# Nanobody mutations against a bacterial repeat domain-containing protein from *Lysobacter lycopersici*

Target, possibly one domain of the full protein: MHFVKSGLAAFSLAAGLAAAPAATAVTQDKVYEFSAADACQLSVPTTDTKVRPRANGYRNEGTSNQFVICGMGGYEKGTVLYMALLYTSMDGAQHDMSCTGVTGLTGSESGPLYSTKTVSVAASGYSFATWGAEDFGADEGAPIDSGMNLSVTCTLPPNVALQGFESEQLIDVGN

Starting binder, a nanobody: EVQLVESGGGVVQPGGSLRLSCVASRITQPLLRMAWYRQTPGNQRDWLATILVDGSRVYADSVKGRFTVSRDNAKNTVYLQMNSLRPEDTALYYCRDRRYDYWGQGTLVTVSS

Structure prediction before any mutation:
Amino acid sequence: MHFVKSGLAAFSLAAGLAAAPAATAVTQDKVYEFSAADACQLSVPTTDTKVRPRANGYRNEGTSNQFVICGMGGYEKGTVLYMALLYTSMDGAQHDMSCTGVTGLTGSESGPLYSTKTVSVAASGYSFATWGAEDFGADEGAPIDSGMNLSVTCTLPPNVALQGFESEQLIDVGN
Amino acid sequence: EVQLVESGGGVVQPGGSLRLSCVASRITQPLLRMAWYRQTPGNQRDWLATILVDGSRVYADSVKGRFTVSRDNAKNTVYLQMNSLRPEDTALYYCRDRRYDYWGQGTLVTVSS
């Protein structure tokens, strides 16, 4: 009878402590935005470039193309849905710009993967380009398999400003 | 300010399909990031899909393979095609502008026999 007494007490206590339905496992997302002045830098340092990180944009004020790298920080593996680079024309003309998305690090088992795009910088307003899992050979709409590195590199033409480097990430807010 | 209006909700049997629309007005350029959410009573809004102005798309695991988001920038309209609907898809569905954080009023989808 000792089993029944203990079982009844535990049964009553367990029934009283039955968890509410955990229908709180909802999918949440958050957009993270980084200023290009913070995220971006010249790939080849030189004293002669007119590429300027300014509070209002990472700008090529010179006369020749410059190679710029923007790095994604502050993410967890498997949560990044895409990364996006925002840019504007500084001179009211359309420009073409070549940018390459990169996931992974040199020497990693999944390699670094690359996806190069020629993007149009609209004459007015903002433009942007995105890299998602599809650009790296995975299924559309999946998170990017980011490993240890997400970055974009561009050949930044004169009179173009990089404005922001962004991502949308899955988050677990619990409940 | 931007105005978003959803439509296309209704009652459908399990396994059925619906196509939702979200029309944006009072805009000068197509919106950069548009997303679909749904909400059941007593729960937070649940993210379903995002579509960018260039057509790039991402999906929550719960709807991947069943739902398809698309857009027609000439009509300032974003669509959610919902196939193989299940009773748990019953919810109020919203579109949202992810850059300036505007929400529509929602359209009700009911999946029941």
């Amino acid at each position: 009878m000792h089993f029944v007494k203990s079982g009844l007490a535990a049964f009553s206590l367990a029934a009283g402590l039955a968890a509410a339905p955990a229908a709180t496992a909802v999918t949440q997302d958050k957009v993270y935005e980084f200023s290009a002045a913070d995220a971006c830098q010249l790939s080849v340092p030189t004293t002669d470039t007119k590429v300027r990180p300014r509070a209002n944009g990472y700008r090529n004020e010179g006369t020749s193309n410059q190679f710029v790298i923007c790095g994604m920080g502050g993410y967890e593996k498997g949560t990044v849905l895409y990364m996006a680079l925002l840019y504007t024309s500084m001179d009211g003309a359309q420009h073409d710009m070549s940018c390459t998305g990169v996931t992974g690090l040199t020497g990693s088992e999944s390699g670094p993967l690359y996806s190069t795009k020629t993007v149009s910088v609209a004459a007015s307003g903002y433009s942007f380009a995105t890299w998602g899992a599809e650009d790296f050979g995975a299924d559309e709409g999946a998170p990017i398999d980011s490993g240890m590195n997400l970055s974009v590199t561009c050949t930044l033409p004169p009179n173009v400003a990089l404005q922001g480097f962004e991502s949308e990430q899955l988050i677990d807010v619990g409940n | 300010e931007v105005q978003l209006v959803e439509s296309g909700g209704g009652v459908v049997q399990p396994g059925g399909s619906l196509r939702l629309s979200c029309v944006a007005s009072r805009i000068t350029q197509p919106l950069l990031r548009m997303a679909w959410y749904r909400q059941t009573p007593g729960n937070q809004r649940d993210w379903l899909a995002t579509i960018l102005v260039d057509g790039s798309r991402v999906y929550a695991d719960s709807v991947k393979g069943r739902f398809t988001v698309s857009r027609d920038n000439a009509k300032n309209t974003v669509y959610l095609q919902m196939n193989s609907l299940r009773p748990e898809d019953t919810a109020l569905y919203y579109c949202r502008d992810r850059r300036y954080d505007y929400w529509g009023q929602g359209t009700l989808v009911t999946v029941s026999s």

Every structure and every binding outcome on this page came from a structure prediction model; nothing was measured. Residues are numbered sequentially along each chain, not by an antibody scheme.

## Trial 1: R98G

R98 is in CDR3 of the binder. In the starting design, the first running best, it formed a salt bridge with the target's D29 and packed against the target's V31.

The consequence of R98G was strongly strengthened binding, as predicted, and the mutation was carried forward. G98 kept only a marginal contact with V31. The binder's R33 changed partners, leaving the target's E33 and E166 for D29 and E168, and the binder's Q29 gained an H-bond to the backbone of the target's Y126. Contact between the binder's L52 and the target's F128 was lost. A likely reason is that removing one arginine left D29 free to pair with the other.

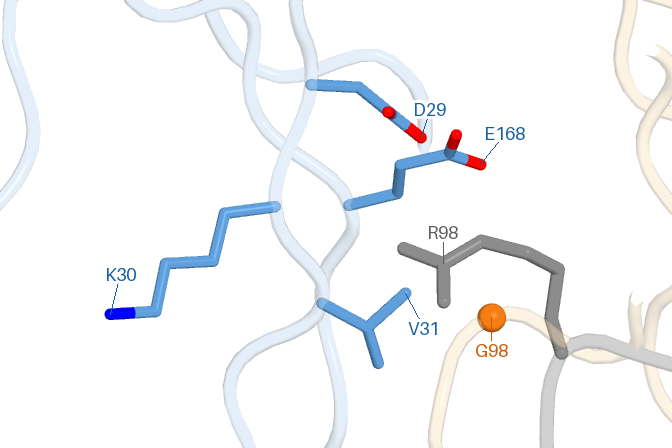
R98G in the binder, with the old side chain in gray, the new residue in orange and the target's D29, K30, V31 and E168 in blue. Dashes in these pictures mark polar contacts in a single prediction; the discussion ignores those that don't recur across predictions.

## Trial 2: R57H

R57 is in CDR2. Its side chain formed a salt bridge with the target's E140, and its backbone made an H-bond to the same residue.

Variant R57H behaved as a badly compromised binder in the prediction, so the running best was kept. The model gave no reliable placement for the complex, which leaves no new contacts to read. Histidine is mostly uncharged at neutral pH, so a weaker attraction to E140 may have contributed, but that alone hardly accounts for losing the whole placement.

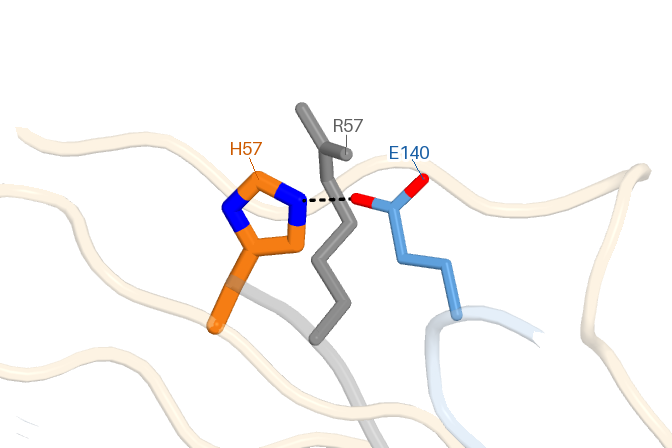
R57H in the binder, beside the target's E140.

## Trial 3: S56K and R57K

These CDR2 neighbors were changed together. S56 had only a glancing contact with the target's E140, while R57 held E140 through a salt bridge and a backbone H-bond.

The predicted binding verdict for S56K with R57K in the binder was much improved, and both mutations were carried forward. K56 formed a salt bridge with the target's D135, made H-bonds to T130 and its backbone, and packed against T130, W131 and E134. K57 kept the salt bridge with E140 and gained backbone-to-backbone H-bonding with G141. The likely benefit is a second positive charge facing an acidic patch, although K56 also sat near the target's like-charged K117. The trial does not separate the two mutations.

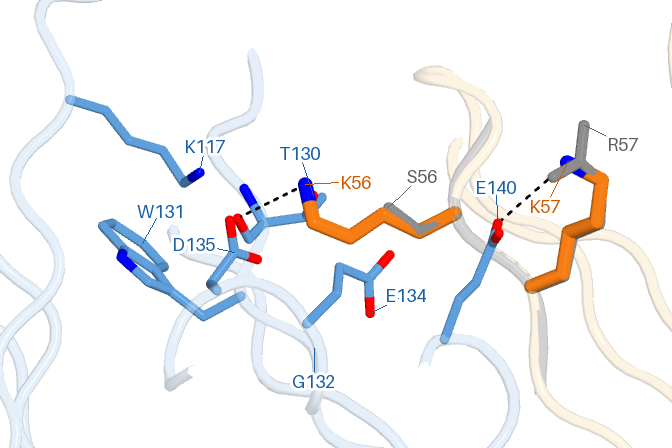
S56K and R57K, with the old binder laid onto the new pose, near the target's K117, T130, W131, G132, E134, D135 and E140.

## Trial 4: K56D

This mutation reversed the charge at position 56, where K56 had the salt bridge with the target's D135, the H-bonds to T130 and the packing described above.

As a result of K56D, predicted affinity decreased sharply, and K56 stayed. D56 lay close to three acidic target residues, E134, D135 and E140, and made none of the lysine's favorable contacts. The binder's D54 also stopped packing against T130. Repulsion between like charges is the probable cause.

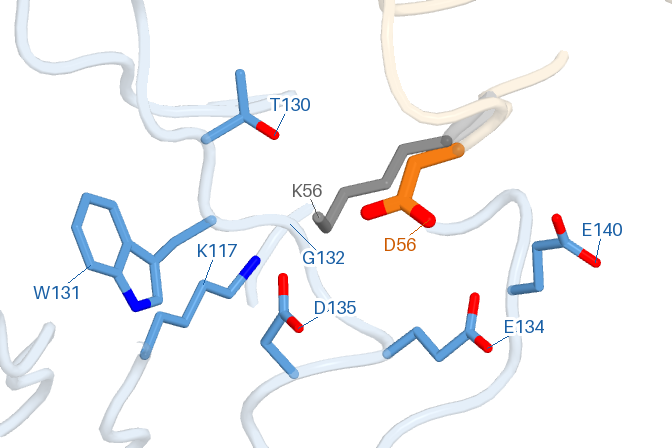
K56D in the binder, near the target's K117, T130, W131, G132, E134, D135 and E140.

## Trial 5: K57H and Y59N

K57 held the target's E140 by a salt bridge and paired with G141 backbone to backbone. Y59, also in CDR2, touched G141 only through its backbone.

Versus the running best, K57H with Y59N was predicted to bind about equally well, and the pair was not carried forward. H57 replaced the salt bridge with an H-bond to E140 and packed against it, and both positions kept their backbone pairing with G141. The pose shifted, costing some contacts made by the binder's L32, W47 and D54. Histidine's polar ring probably served as a partial substitute for the lysine here, unlike in R57H, where the neighbor at position 56 was still serine.

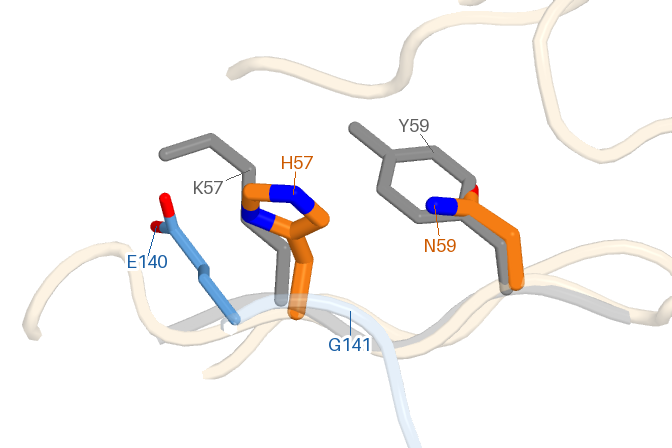
K57H and Y59N in the binder, beside the target's E140 and G141.

## Trial 6: R99S and Y100L

Both residues are in CDR3. R99 formed a salt bridge with the target's E33, and Y100 had no steady contact with the target.

The consequence of R99S with Y100L was, by prediction, essentially preserved binding, and the running best stayed as it was. S99 only grazed the target's V31 and E33, and L100 touched nothing steadily. R33 gained packing against the target's E168, while L32, D54 and K56 each lost a packing contact. The salt bridge to E33 seems to have added little in this context.

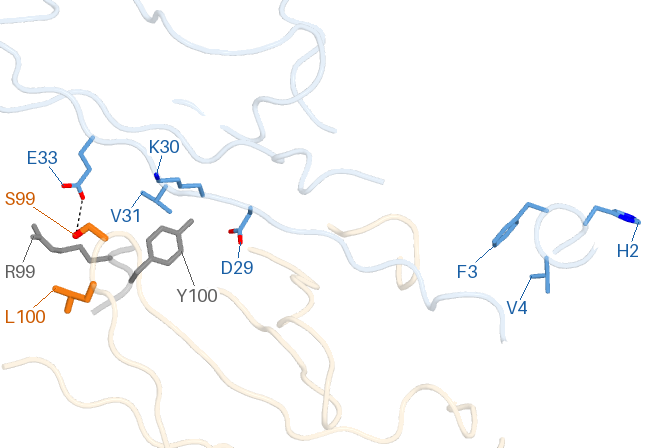
R99S and Y100L in the binder, near the target's H2, F3, V4, D29, K30, V31 and E33.

## Trial 7: D54T

D54, in CDR2, made an H-bond to the target's T130 and packed against it.

Variant D54T behaved as a compromised binder in the prediction, and D54 was kept. T54 made the same two kinds of contact with T130, so its own contacts do not explain the loss. The change showed next door: K56 gave up its H-bonds to T130 and the T130 backbone and formed a salt bridge with the target's E134. R33 also stopped packing against Y82. Removing the negative charge at 54 may have let K56 drift.

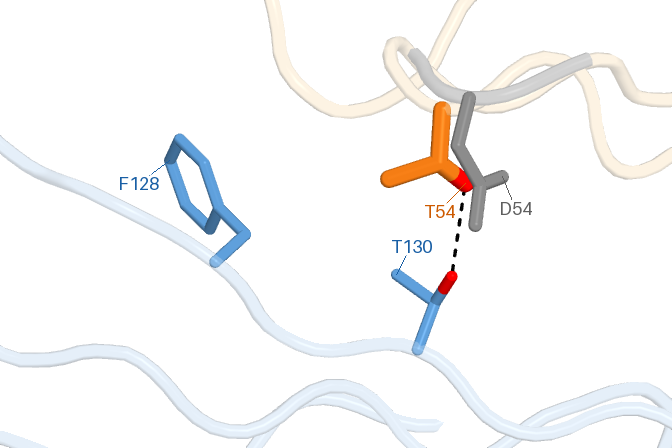
D54T in the binder, beside the target's F128 and T130.

## Trial 8: K56A and V58Q

K56 had its salt bridge with the target's D135 and its contacts around T130. V58, also in CDR2, packed against the target's L81, G141 and A142.

The predicted binding verdict for K56A with V58Q in the binder was much worse, and neither mutation was kept. A56 had only a slight contact with E140. Q58 still packed against L81 and G141 but no longer against A142. K57 lost its salt bridge with E140, keeping a backbone H-bond there, and Y59 lost its pairing with G141. Losing the lysine's charge is a plausible cause, but the trial cannot exclude a cost from the polar glutamine.

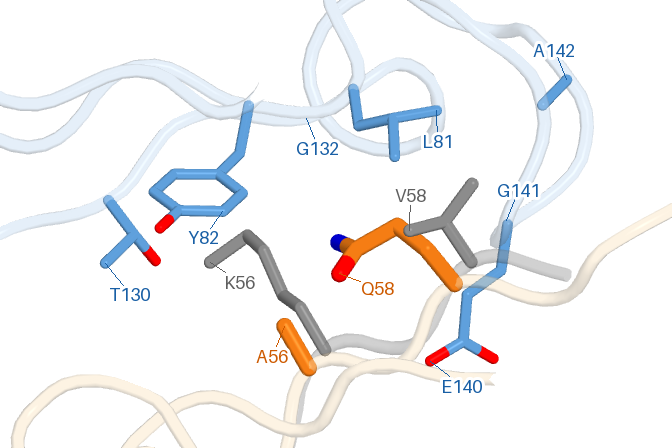
K56A and V58Q in the binder, near the target's L81, Y82, T130, G132, E140, G141 and A142.

## Trial 9: D54H and D101N

D54 again started with its H-bond to and packing against the target's T130. D101, in CDR3, had no steady target contact.

As a result of D54H with D101N, predicted affinity decreased sharply, and the running best was unchanged. H54 left T130 and made an H-bond to the backbone of the target's F128, while N101 still touched nothing steadily. As with D54T, K56 exchanged its T130 H-bonds for a salt bridge with E134. Loss of the aspartate's negative charge is the likelier cause, given D101's lack of contact, but the two mutations were not separated.

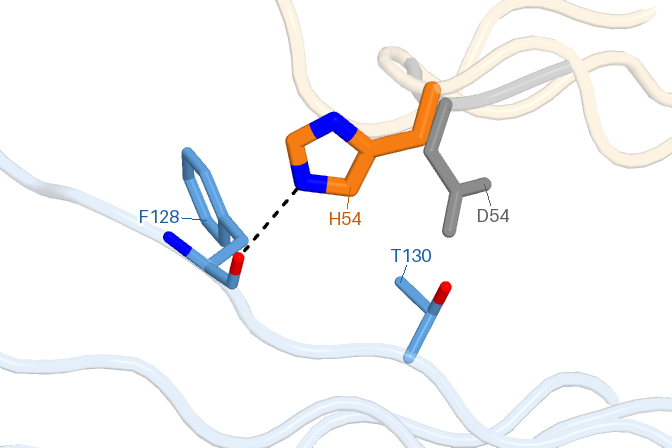
D54H in the binder, beside the target's F128 and T130.

## Trial 10: R33Y and V58A

R33, in CDR1, formed salt bridges with the target's D29 and E168 and packed against V31 and Y82. V58 packed against the target's L81, G141 and A142.

Versus the running best, R33Y with V58A was predicted to bind better, and both mutations were carried forward. Y33 packed against V31 and E168 and made an H-bond to E166. A58 packed against L81, Y82 and G141, with a backbone H-bond to Y82. The pose shifted, and the binder's Y37 and W47 gained contacts around the target's Q28 and D29, while L32 and Q44 lost some. Tyrosine may suit this spot by offering both an aromatic ring and a polar group, but the share owed to each mutation is unknown.

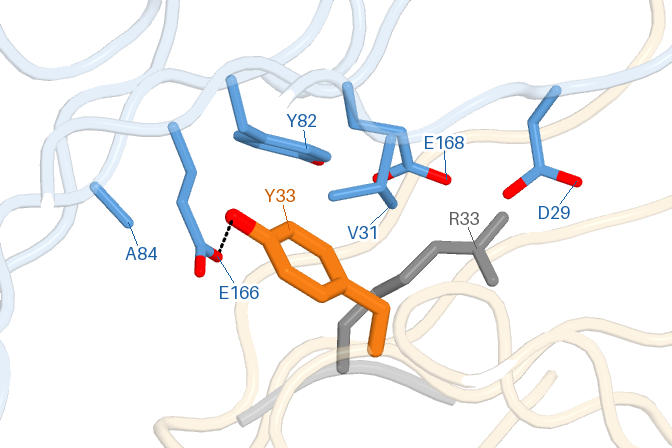
R33Y in the binder, near the target's D29, V31, Y82, A84, E166 and E168.

## Trial 11: A35Y and A58H

A35, in CDR1, only brushed the target's D29. A58 packed against L81, Y82 and G141 and made its backbone H-bond to Y82.

The consequence of A35Y with A58H was severely weakened binding, as predicted, so both alanines stayed. The new side chains made many contacts: Y35 packed against D29 and E168 and H-bonded to E168, while H58 H-bonded to D29 and Y82 and packed against L81 and Y82. However, the binder's Y37 lost all its contacts with D29. Crowding by two larger side chains is a reasonable inference.

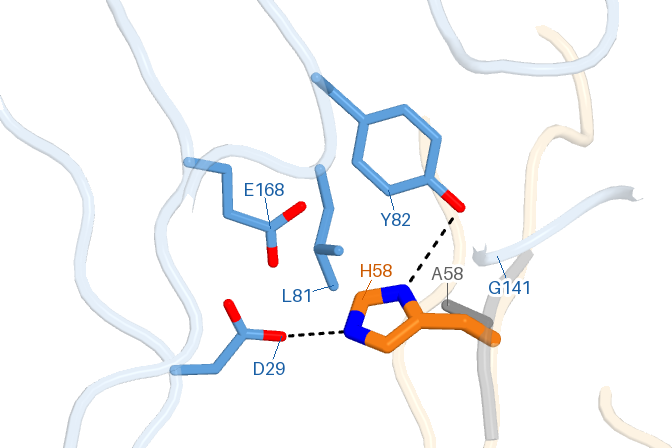
A58H in the binder, near the target's D29, L81, Y82, G141 and E168.

## Trial 12: Y33F and L52G

Y33 packed against the target's V31 and E168 and made an H-bond to E166. L52, in CDR2, packed against Y82 and T130.

Variant Y33F with L52G behaved as a severely compromised binder in the prediction, and neither mutation was kept. F33 packed against V31, Y82, A84 and E168 but could not make the H-bond to E166. G52 had no steady contact, and Q29 lost its contacts with the target's Y126. The missing leucine side chain and the missing hydroxyl could each have contributed.

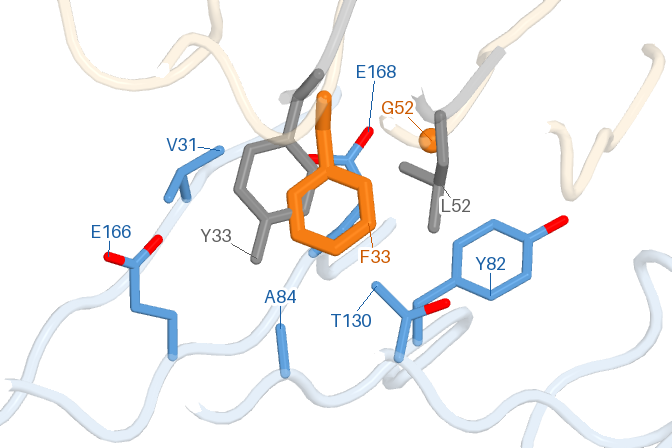
Y33F and L52G in the binder, near the target's V31, Y82, A84, T130, E166 and E168.

## Trial 13: K56T and R99F

K56 still had its salt bridge with the target's D135 and its H-bonds to T130, and packed against several residues from Y82 to E134. R99 now formed salt bridges with E33 and E166 and packed against E166.

The predicted binding verdict for K56T with R99F in the binder was much worse, and the running best held. T56 barely reached T130 and G132, and F99 kept only the packing against E166. Y33 lost its H-bond to E166, and Y37 lost contacts with Q28 and the D29 backbone. Two positive charges had gone from an acidic surface, which probably explains much of the drop without dividing it between them.

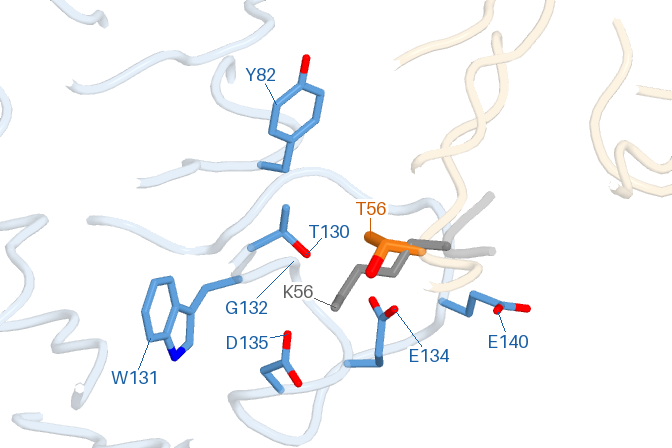
K56T in the binder, near the target's Y82, T130, W131, G132, E134, D135 and E140.

## Trial 14: Y33S

This mutation changed position 33 alone, where Y33 packed against the target's V31 and E168 and made an H-bond to E166.

As a result of Y33S, predicted affinity decreased, and Y33 stayed. S33 packed against Y82 and made an H-bond to E168, but no longer reached V31 or E166. Serine is probably too small to fill the space the aromatic ring had occupied.

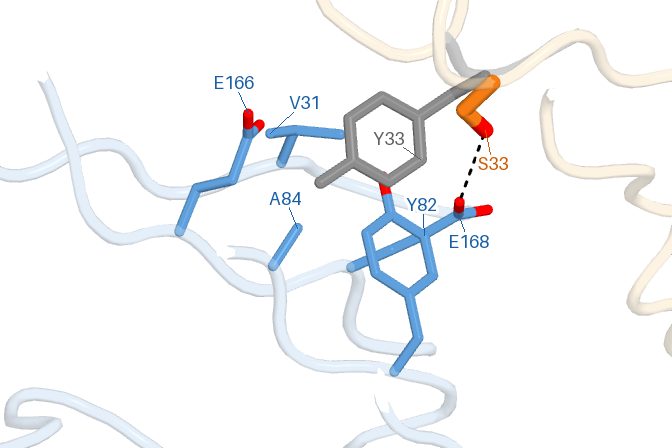
Y33S in the binder, near the target's V31, Y82, A84, E166 and E168.

## Trial 15: Y33H

Position 33 was again changed alone, from the same tyrosine contacts with V31, E168 and E166.

Versus the running best, Y33H was predicted to bind worse, and it was not carried forward. H33 still packed against V31 and E168 and made H-bonds to D29 and E168, but the H-bond to E166 was gone. The contacts explain this only in part; histidine's smaller ring may have fitted less well.

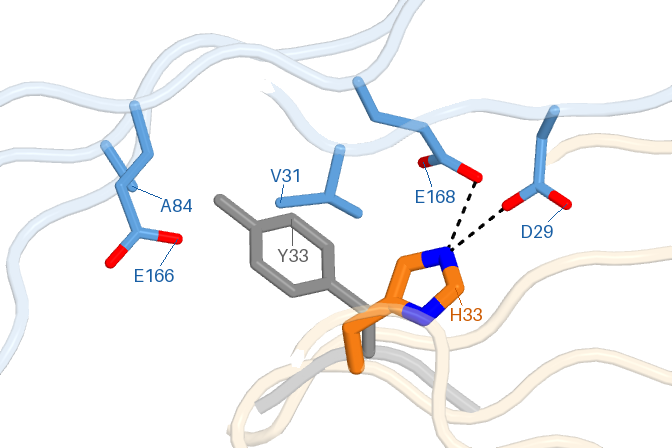
Y33H in the binder, near the target's D29, V31, A84, E166 and E168.

## Overall best design

The best design was the one reached with R33Y and V58A, which also carried R98G, S56K and R57K. It was predicted to bind far better than the starting design.

Final binder: EVQLVESGGGVVQPGGSLRLSCVASRITQPLLYMAWYRQTPGNQRDWLATILVDGKKAYADSVKGRFTVSRDNAKNTVYLQMNSLRPEDTALYYCRDGRYDYWGQGTLVTVSS

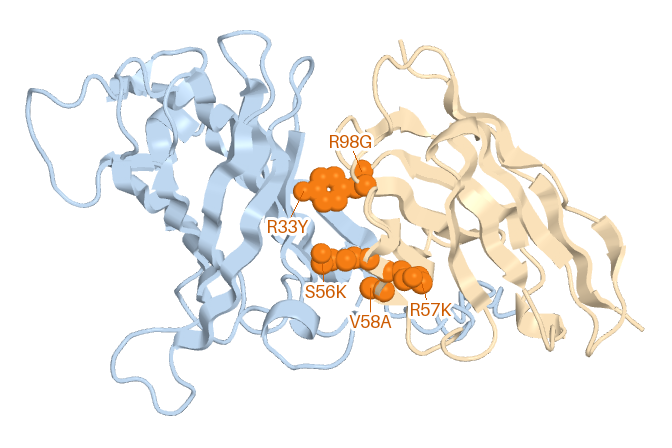
The whole final complex, with the target in pale blue, the binder in pale orange and the side chains that differ from the start as orange spheres.

## What this target wants from a binder

The predictions favor positive charge in CDR2 facing the target's acidic patch of E134, D135 and E140. Position 56 gave the most consistent signal: lysine was favored, and aspartate, alanine and threonine all fell far behind, though only aspartate was tested alone. At 57, lysine or arginine could pair with E140. Histidine failed beside S56 but held beside K56, so its value depends on context.

Position 54 favors aspartate. Both replacements were predicted to be worse, and in both K56 lost its H-bonds to T130.

Position 33 favors tyrosine, which combines an aromatic ring facing V31 with a polar group that can reach E166. Serine and histidine each did worse alone; phenylalanine did much worse, but alongside L52G. Leucine at 52 is therefore worth keeping, without proof that it matters by itself.

Position 58 sits against L81, Y82 and G141, where small alanine is a sensible choice. Adding bulk at 35 and 58 together is best avoided. In CDR3, glycine was favored over arginine at 98, while R99 appeared dispensable in one context and remains unresolved in the final one. Y37 and W47 contact the D29 region and were never varied, so keeping them is the cautious choice.